# A minibinder for a Pseudorhodoferax response regulator

The target is a response regulator receiver domain-containing protein from Pseudorhodoferax.

Target sequence: MHSHSAFAYKGGPSRSLASSEASLPNDSGLSPMPQRVFLVEDNPLIRQTMTEMLEDVAGACVVAWADSEQPAIAQMRREPWDVALVDLFLREGSGLGVARAFMQRAAHQRLYVVTNYATPDIRERCMRQRVDGVFDKSTELDRLLAALEHGDSA

Starting binder: DEEREEIRRLRRLLLELFELFKRAFPELESSPGIGERTRKRARLFLRLFKLLFKIMEAAAERSDDGRSRRKIIELIRFLASLAKLFLPLLRR

Every structure and every effect of a sequence change is inferred by computation, not measured.

## R37L+L44F+F78W

What do you predict R37L+L44F+F78W does for target engagement? Probably nothing. The replacements make the binder's second and third helices more hydrophobic, but neither this design nor the starting one docks convincingly. The starting binder remains the incumbent, the best design so far.

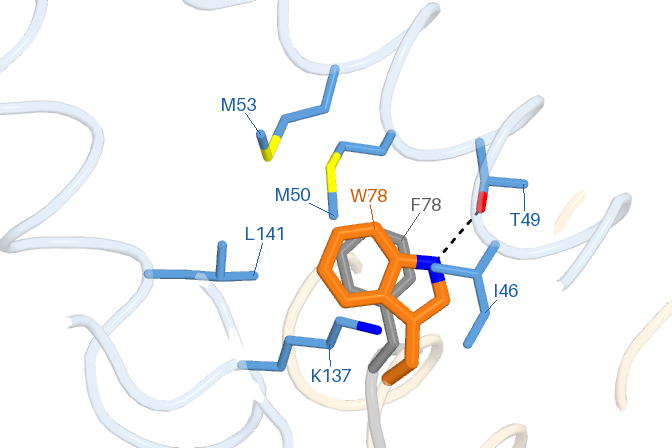
Binder F78W near target I46, M50 and M53, with the old side chain gray, the new one orange and target residues blue. Dashes in these pictures mark polar contacts in a single prediction; a bond that most other predictions lack is treated as absent in the text.

## L79F

Should we expect L79F to boost binding? No, expect about the same. An aromatic ring replaces leucine in the third helix, yet the binder's placement stays uncertain, and the incumbent stands.

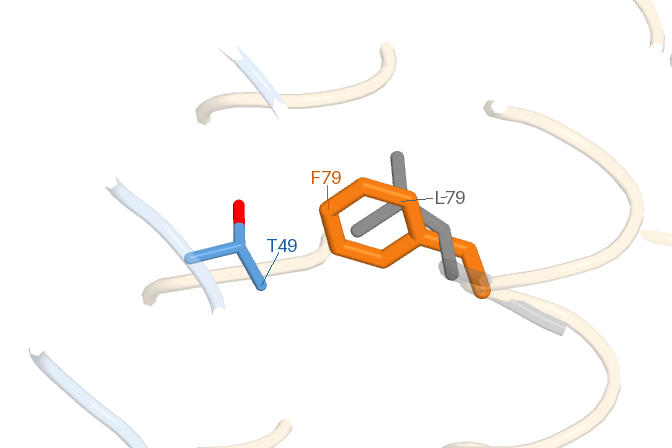
Binder L79F with target T49.

## L48F+R70I+R77F

Were the binder to carry L48F+R70I+R77F, how would it fare? Likely worse than the incumbent. The second helix gains a ring and the third trades two positive charges for hydrophobic groups. No reliable contacts explain the decline.

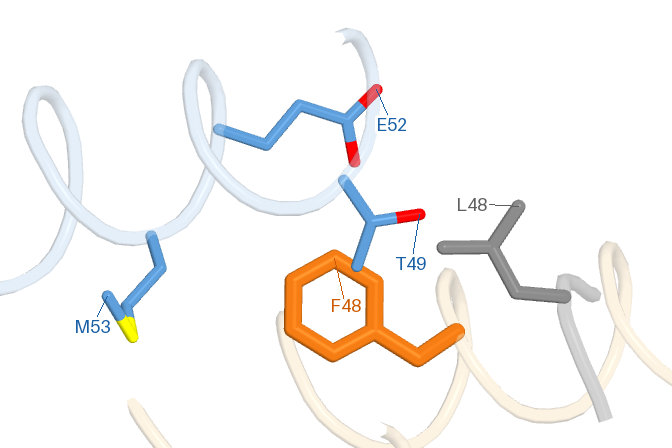
Binder L48F with target T49, E52 and M53.

## F78T+L85V

Is F78T+L85V worse at binding than the incumbent? Yes, it is predicted to be. Both third-helix residues become smaller and beta-branched, a shape helices tend to disfavor, though without a trustworthy pose that explanation is a guess.

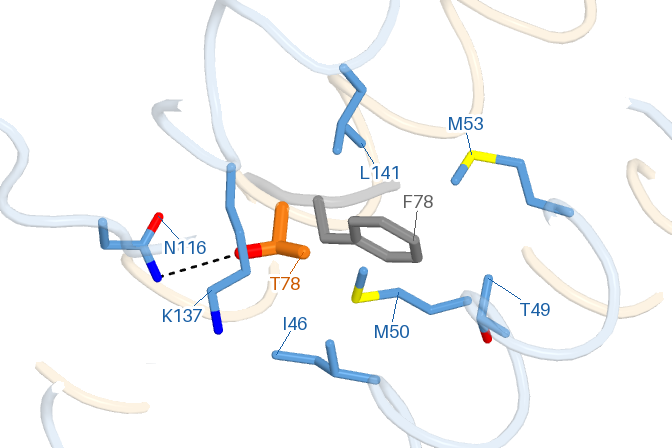
Binder F78T with target I46, M50, M53 and K137.

## R37T+L48K

Is R37T+L48K deleterious to binding? No, it is predicted to be neutral. The second helix loses a positive charge at one position and gains one at another. Docking remains unresolved, and the pair is dropped.

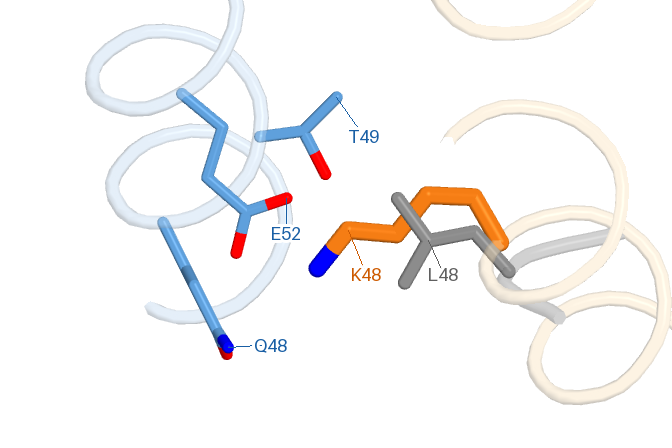
Binder L48K with target Q48, T49 and E52.

## R41K+L48M+L79M

What follows for target engagement from R41K+L48M+L79M? Probably no change. These conservative replacements keep the second helix's charge and put a flexible methionine in both it and the third. No definite interface emerges, so the incumbent stays.

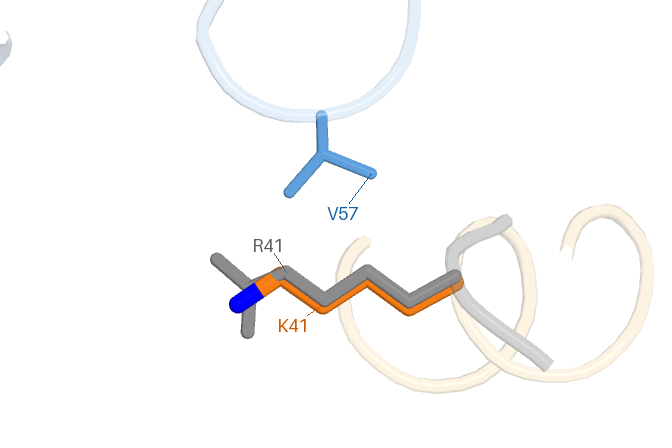
Binder R41K with target V57, the old binder laid onto the new pose.

## L85F

Is a boost in binding likely from L85F? No, expect a decline. This lone replacement adds bulk late in the third helix, but the complex is too uncertain to show why that hurts.

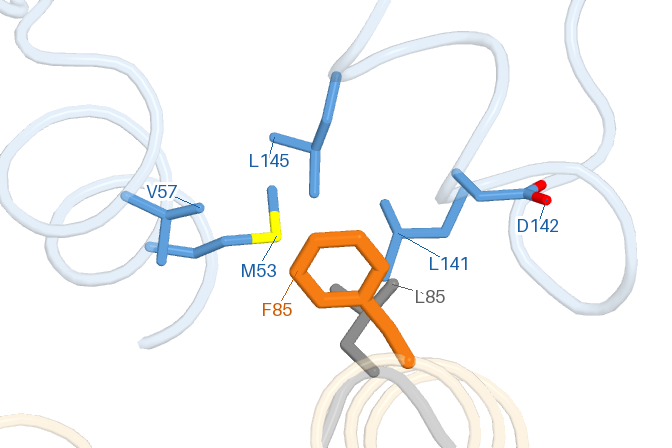
Binder L85F with target M53, L141, D142 and L145.

## R41Y+E74N+L85Q

How would a binder carrying R41Y+E74N+L85Q compare with the incumbent? Likely worse. The second helix swaps a charge for a ring, while the third gains two neutral amides. With no credible pose, the contacts cannot assign blame.

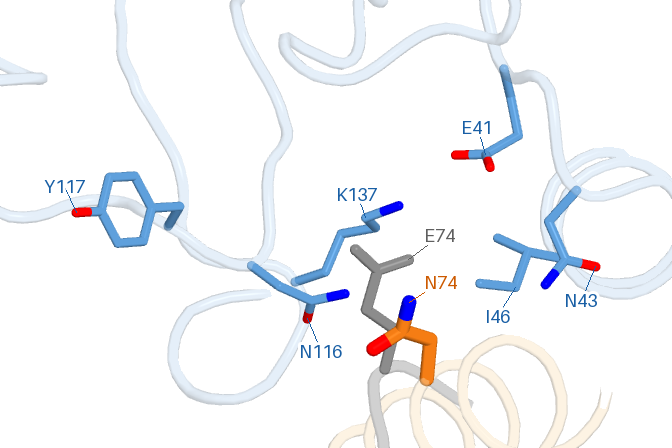
Binder E74N with target E41, N43, I46 and K137.

## F78L+L82F

Does F78L+L82F bind worse than the incumbent? No, they are predicted to be comparable. The aromatic ring moves one turn along the third helix, the binder still finds no clear site, and neither replacement is kept.

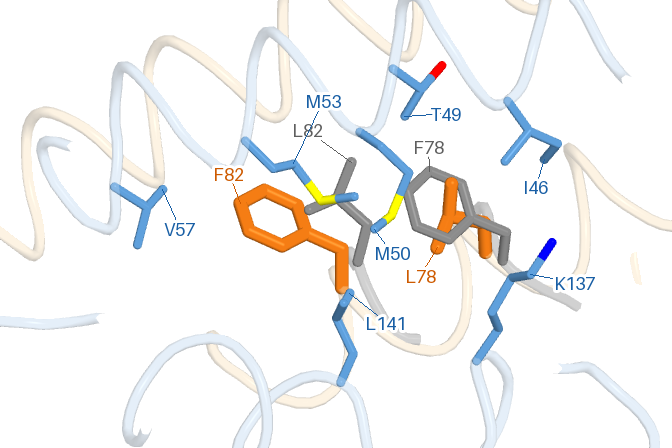
Binder F78L+L82F with target I46, M50, M53 and L141.

## L44E

Does L44E harm binding? Yes, it is predicted to be deleterious. A hydrophobic second-helix residue turns acidic. Since the target is itself acidic overall, repulsion is conceivable, but no dependable pose confirms it.

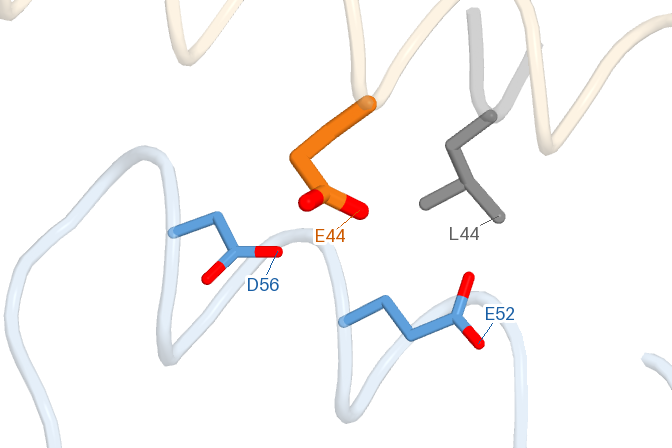
Binder L44E with target E52 and D56.

## S81R

What consequence would you predict for S81R? Probably weaker engagement. A small third-helix serine becomes long and positively charged, so opposing the target's net charge is apparently not enough. The pose is too doubtful to say more.

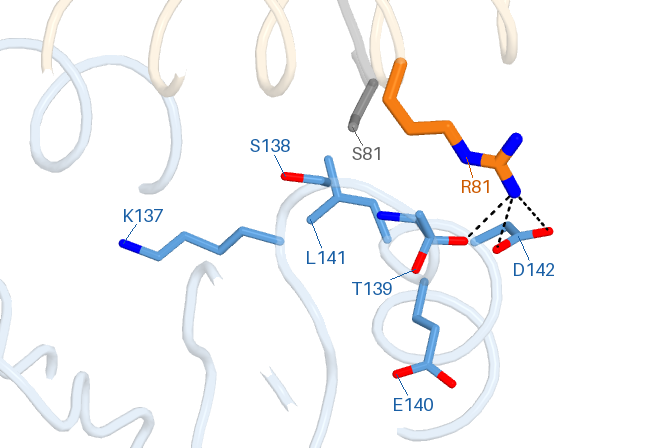
Binder S81R with target K137, T139, E140 and D142.

## E74P

Should E74P strengthen binding? No, expect no change. Proline usually disrupts a helix, here the third, but a binder that has yet to dock convincingly may have little to lose. The incumbent keeps E74.

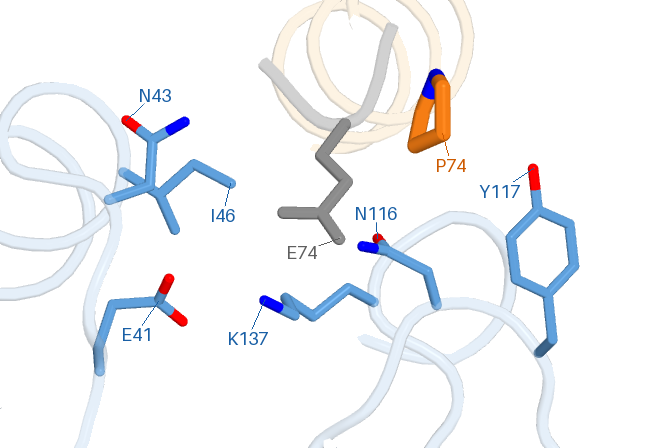
Binder E74P with target E41, N43, I46 and K137.

## F78M+L79Q

With F78M+L79Q, how would the binder fare? Likely worse than the incumbent. Adjacent third-helix positions give up a ring and a hydrophobic side chain. Docking is again uncertain, leaving the cause open.

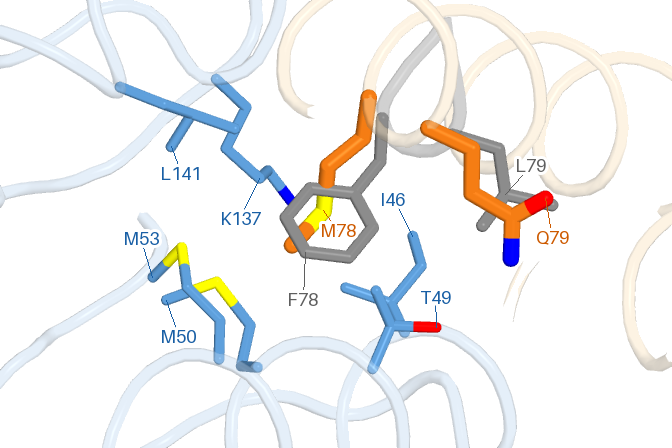
Binder F78M+L79Q with target I46, T49, M50 and M53.

## R41M+R67E+L75Y

Is R41M+R67E+L75Y a poorer binder than the incumbent? No, it is predicted to be far better, and it becomes the new incumbent.

For the first time, the binder has a well-defined pose. M41, in its second helix, rests against target M53, V57 and L145, a hydrophobic patch that plausibly suits methionine better than charged arginine. Y75, in the third helix, lies against target L45, I46 and T49 and hydrogen-bonds to T49, something leucine's side chain cannot do. E67, also in the third helix, makes no lasting target contact. M41 and Y75 look like the contributors, but the three arrive together and none can claim the credit alone.

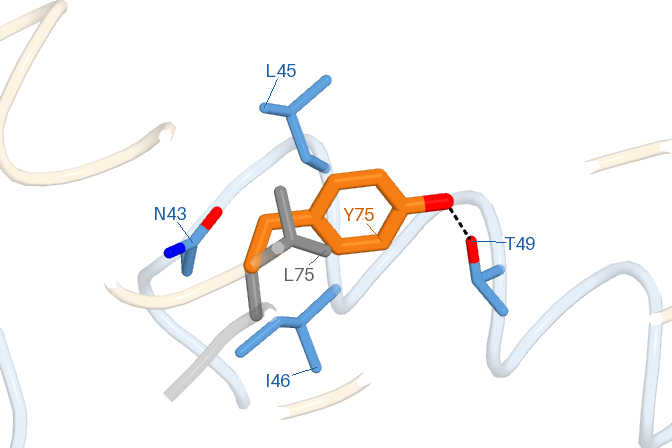
Binder L75Y with target N43, L45, I46 and T49.

## F78W

Is F78W detrimental to binding? No, it is predicted to be highly advantageous, and it is carried forward.

In the third helix, F78 touches target I46, T49, K137 and L141. W78 gives up L141, keeps the others and reaches target M50, M53 and S138. It also hydrogen-bonds to the backbone of target K137. Elsewhere, binder L85 picks up target T139, and binder F86 picks up target D142.

The larger ring probably fills this site better, while its NH offers a donor that phenylalanine lacks. The same replacement appeared in the very first design without benefit, alongside two others, which suggests it pays only once the surrounding interface is established.

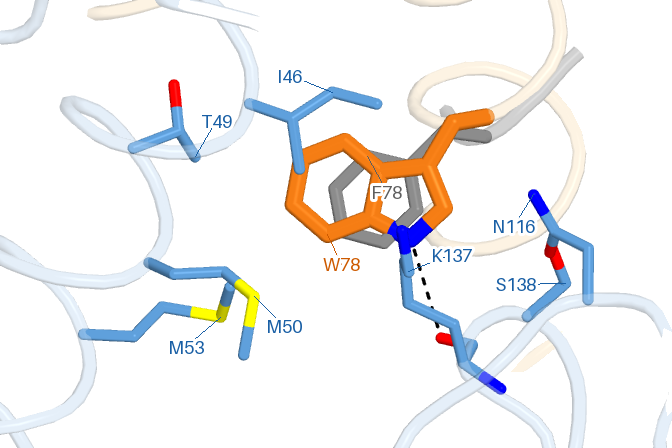
Binder F78W with target I46, M50, M53, K137 and S138.

## R37G+K40S+K71R

What does R37G+K40S+K71R do to target engagement? Probably weakens it, so the incumbent stands.

In the second helix, R37 lies along target V57, L145 and A146 and forms salt bridges with target D142 and E149; glycine only grazes V57. K40 also leans on target V57, whereas serine just brushes it and target D56. In the third helix, R71 preserves K71's salt bridge to target D42 and backbone hydrogen bond to target N43, trading packing on N43 for a hydrogen bond to D42's backbone.

Losing R37's contacts is the likeliest cause, though it is not isolated. Earlier designs replaced R37 without penalty, but they had no settled interface to damage.

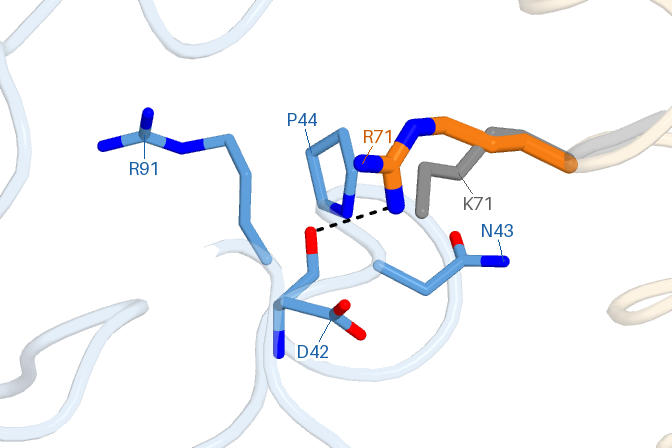
Binder K71R with target D42, N43, P44 and R91.

## L82A+L85S

Should we expect L82A+L85S to improve binding? Yes, a boost is likely, and this design takes over as incumbent.

Both positions are in the third helix. L82 presses on target M53 and L141, while A82 scarcely reaches target S138 and L141. S85 keeps L85's contact with target T139 and adds a hydrogen bond to its backbone. Binder F45 now meets target M53, and binder E74 meets target N43, though it also nears the like-charged target D42. Binder R47 loses its salt bridge to target D56, and binder F86 leaves target D142.

The pair may let the helix settle differently, with serine suiting the exposed loop backbone. Smaller or more polar is no general rule, however: designs containing V85 or Q85 fared worse, albeit with other replacements and no defined pose.

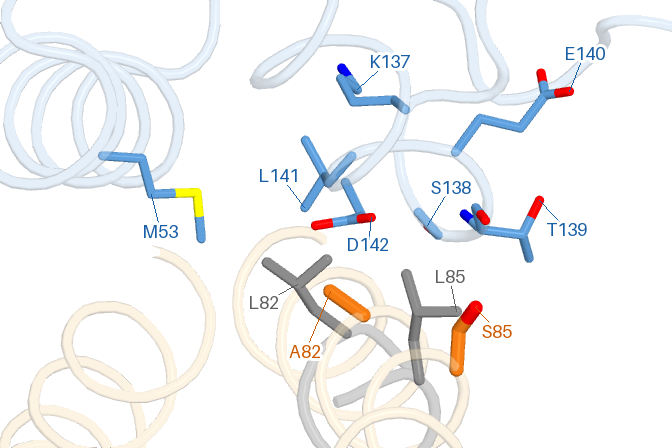
Binder L82A+L85S with target M53, S138, T139 and L141.

## L17A+L44F+R77Q

Were the binder to carry L17A+L44F+R77Q, how would it compare? Likely worse than the incumbent, so it is set aside.

Position 17, in the first helix, and position 77, in the third, make no persistent target contact before or after. In the second helix, F44 keeps L44's contacts with target E52 and M53 and adds T49. Binder R47 regains its salt bridge to target D56, but binder F45 and W78 lose target M53, and binder R37 loses target V57. The ring may crowd its neighbors off this helix, or L17A may loosen the binder's own fold; the design cannot separate these possibilities.

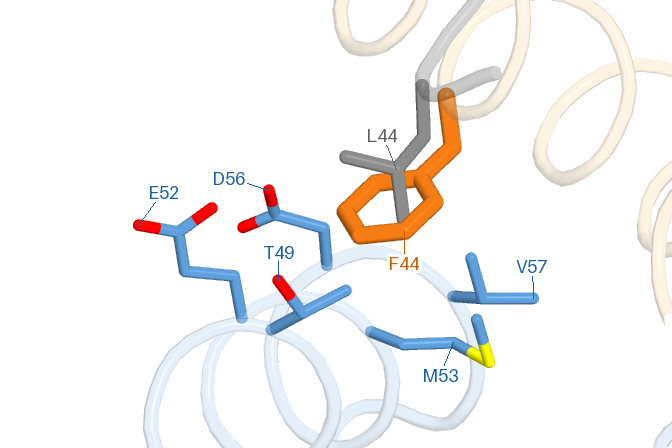
Binder L44F with target T49, E52, M53 and V57.

## The overall best design

The best design carries R41M+R67E+L75Y+F78W+L82A+L85S and is predicted to bind far better than the start, through a confidently modelled interface.

Final binder: DEEREEIRRLRRLLLELFELFKRAFPELESSPGIGERTRKMARLFLRLFKLLFKIMEAAAERSDDGESRRKIIEYIRWLASAAKSFLPLLRR

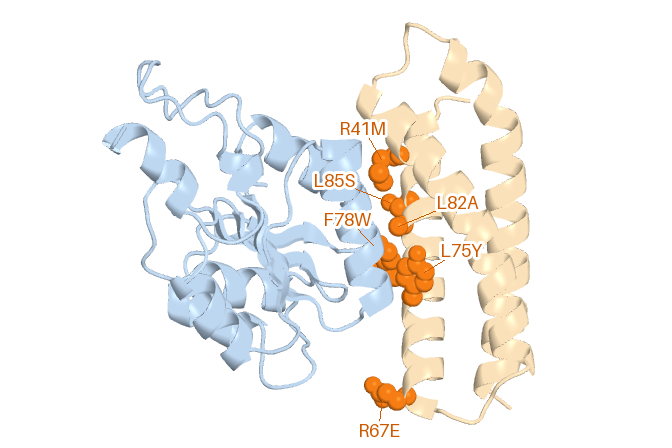
The whole final complex, with the target pale blue, the binder pale orange and side chains that differ from the start as orange spheres.

## What this target wants

The predictions favor a hydrophobic center laid across the target helix running through L45 to V57. From the binder's second helix, M41, L44 and F45 gather around target M53. From the third, Y75 and W78 combine aromatic packing with hydrogen bonds to target T49 and the K137 backbone. Tryptophan at 78 is the only gain traced to a single replacement.

At the rim, the predictions favor long, positive binder side chains: R37 for target D142 and E149, R47 for target E52, and K71 for target D42, with K40 leaning on target V57. Near the target's K137 to T139 loop they favor small residues, A82 and S85 as a pair, while binder L89 rests on target D142. Binder E74 hydrogen-bonds to target N43 but sits near the acidic target E41 and D42, so its charge may not be ideal.

They argue against shortening binder R37 and K40 together, and against assuming that extra hydrophobic bulk helps. L44E, S81R and L85F each lower predicted binding on their own, but those warnings come from designs without a reliable pose and deserve less weight.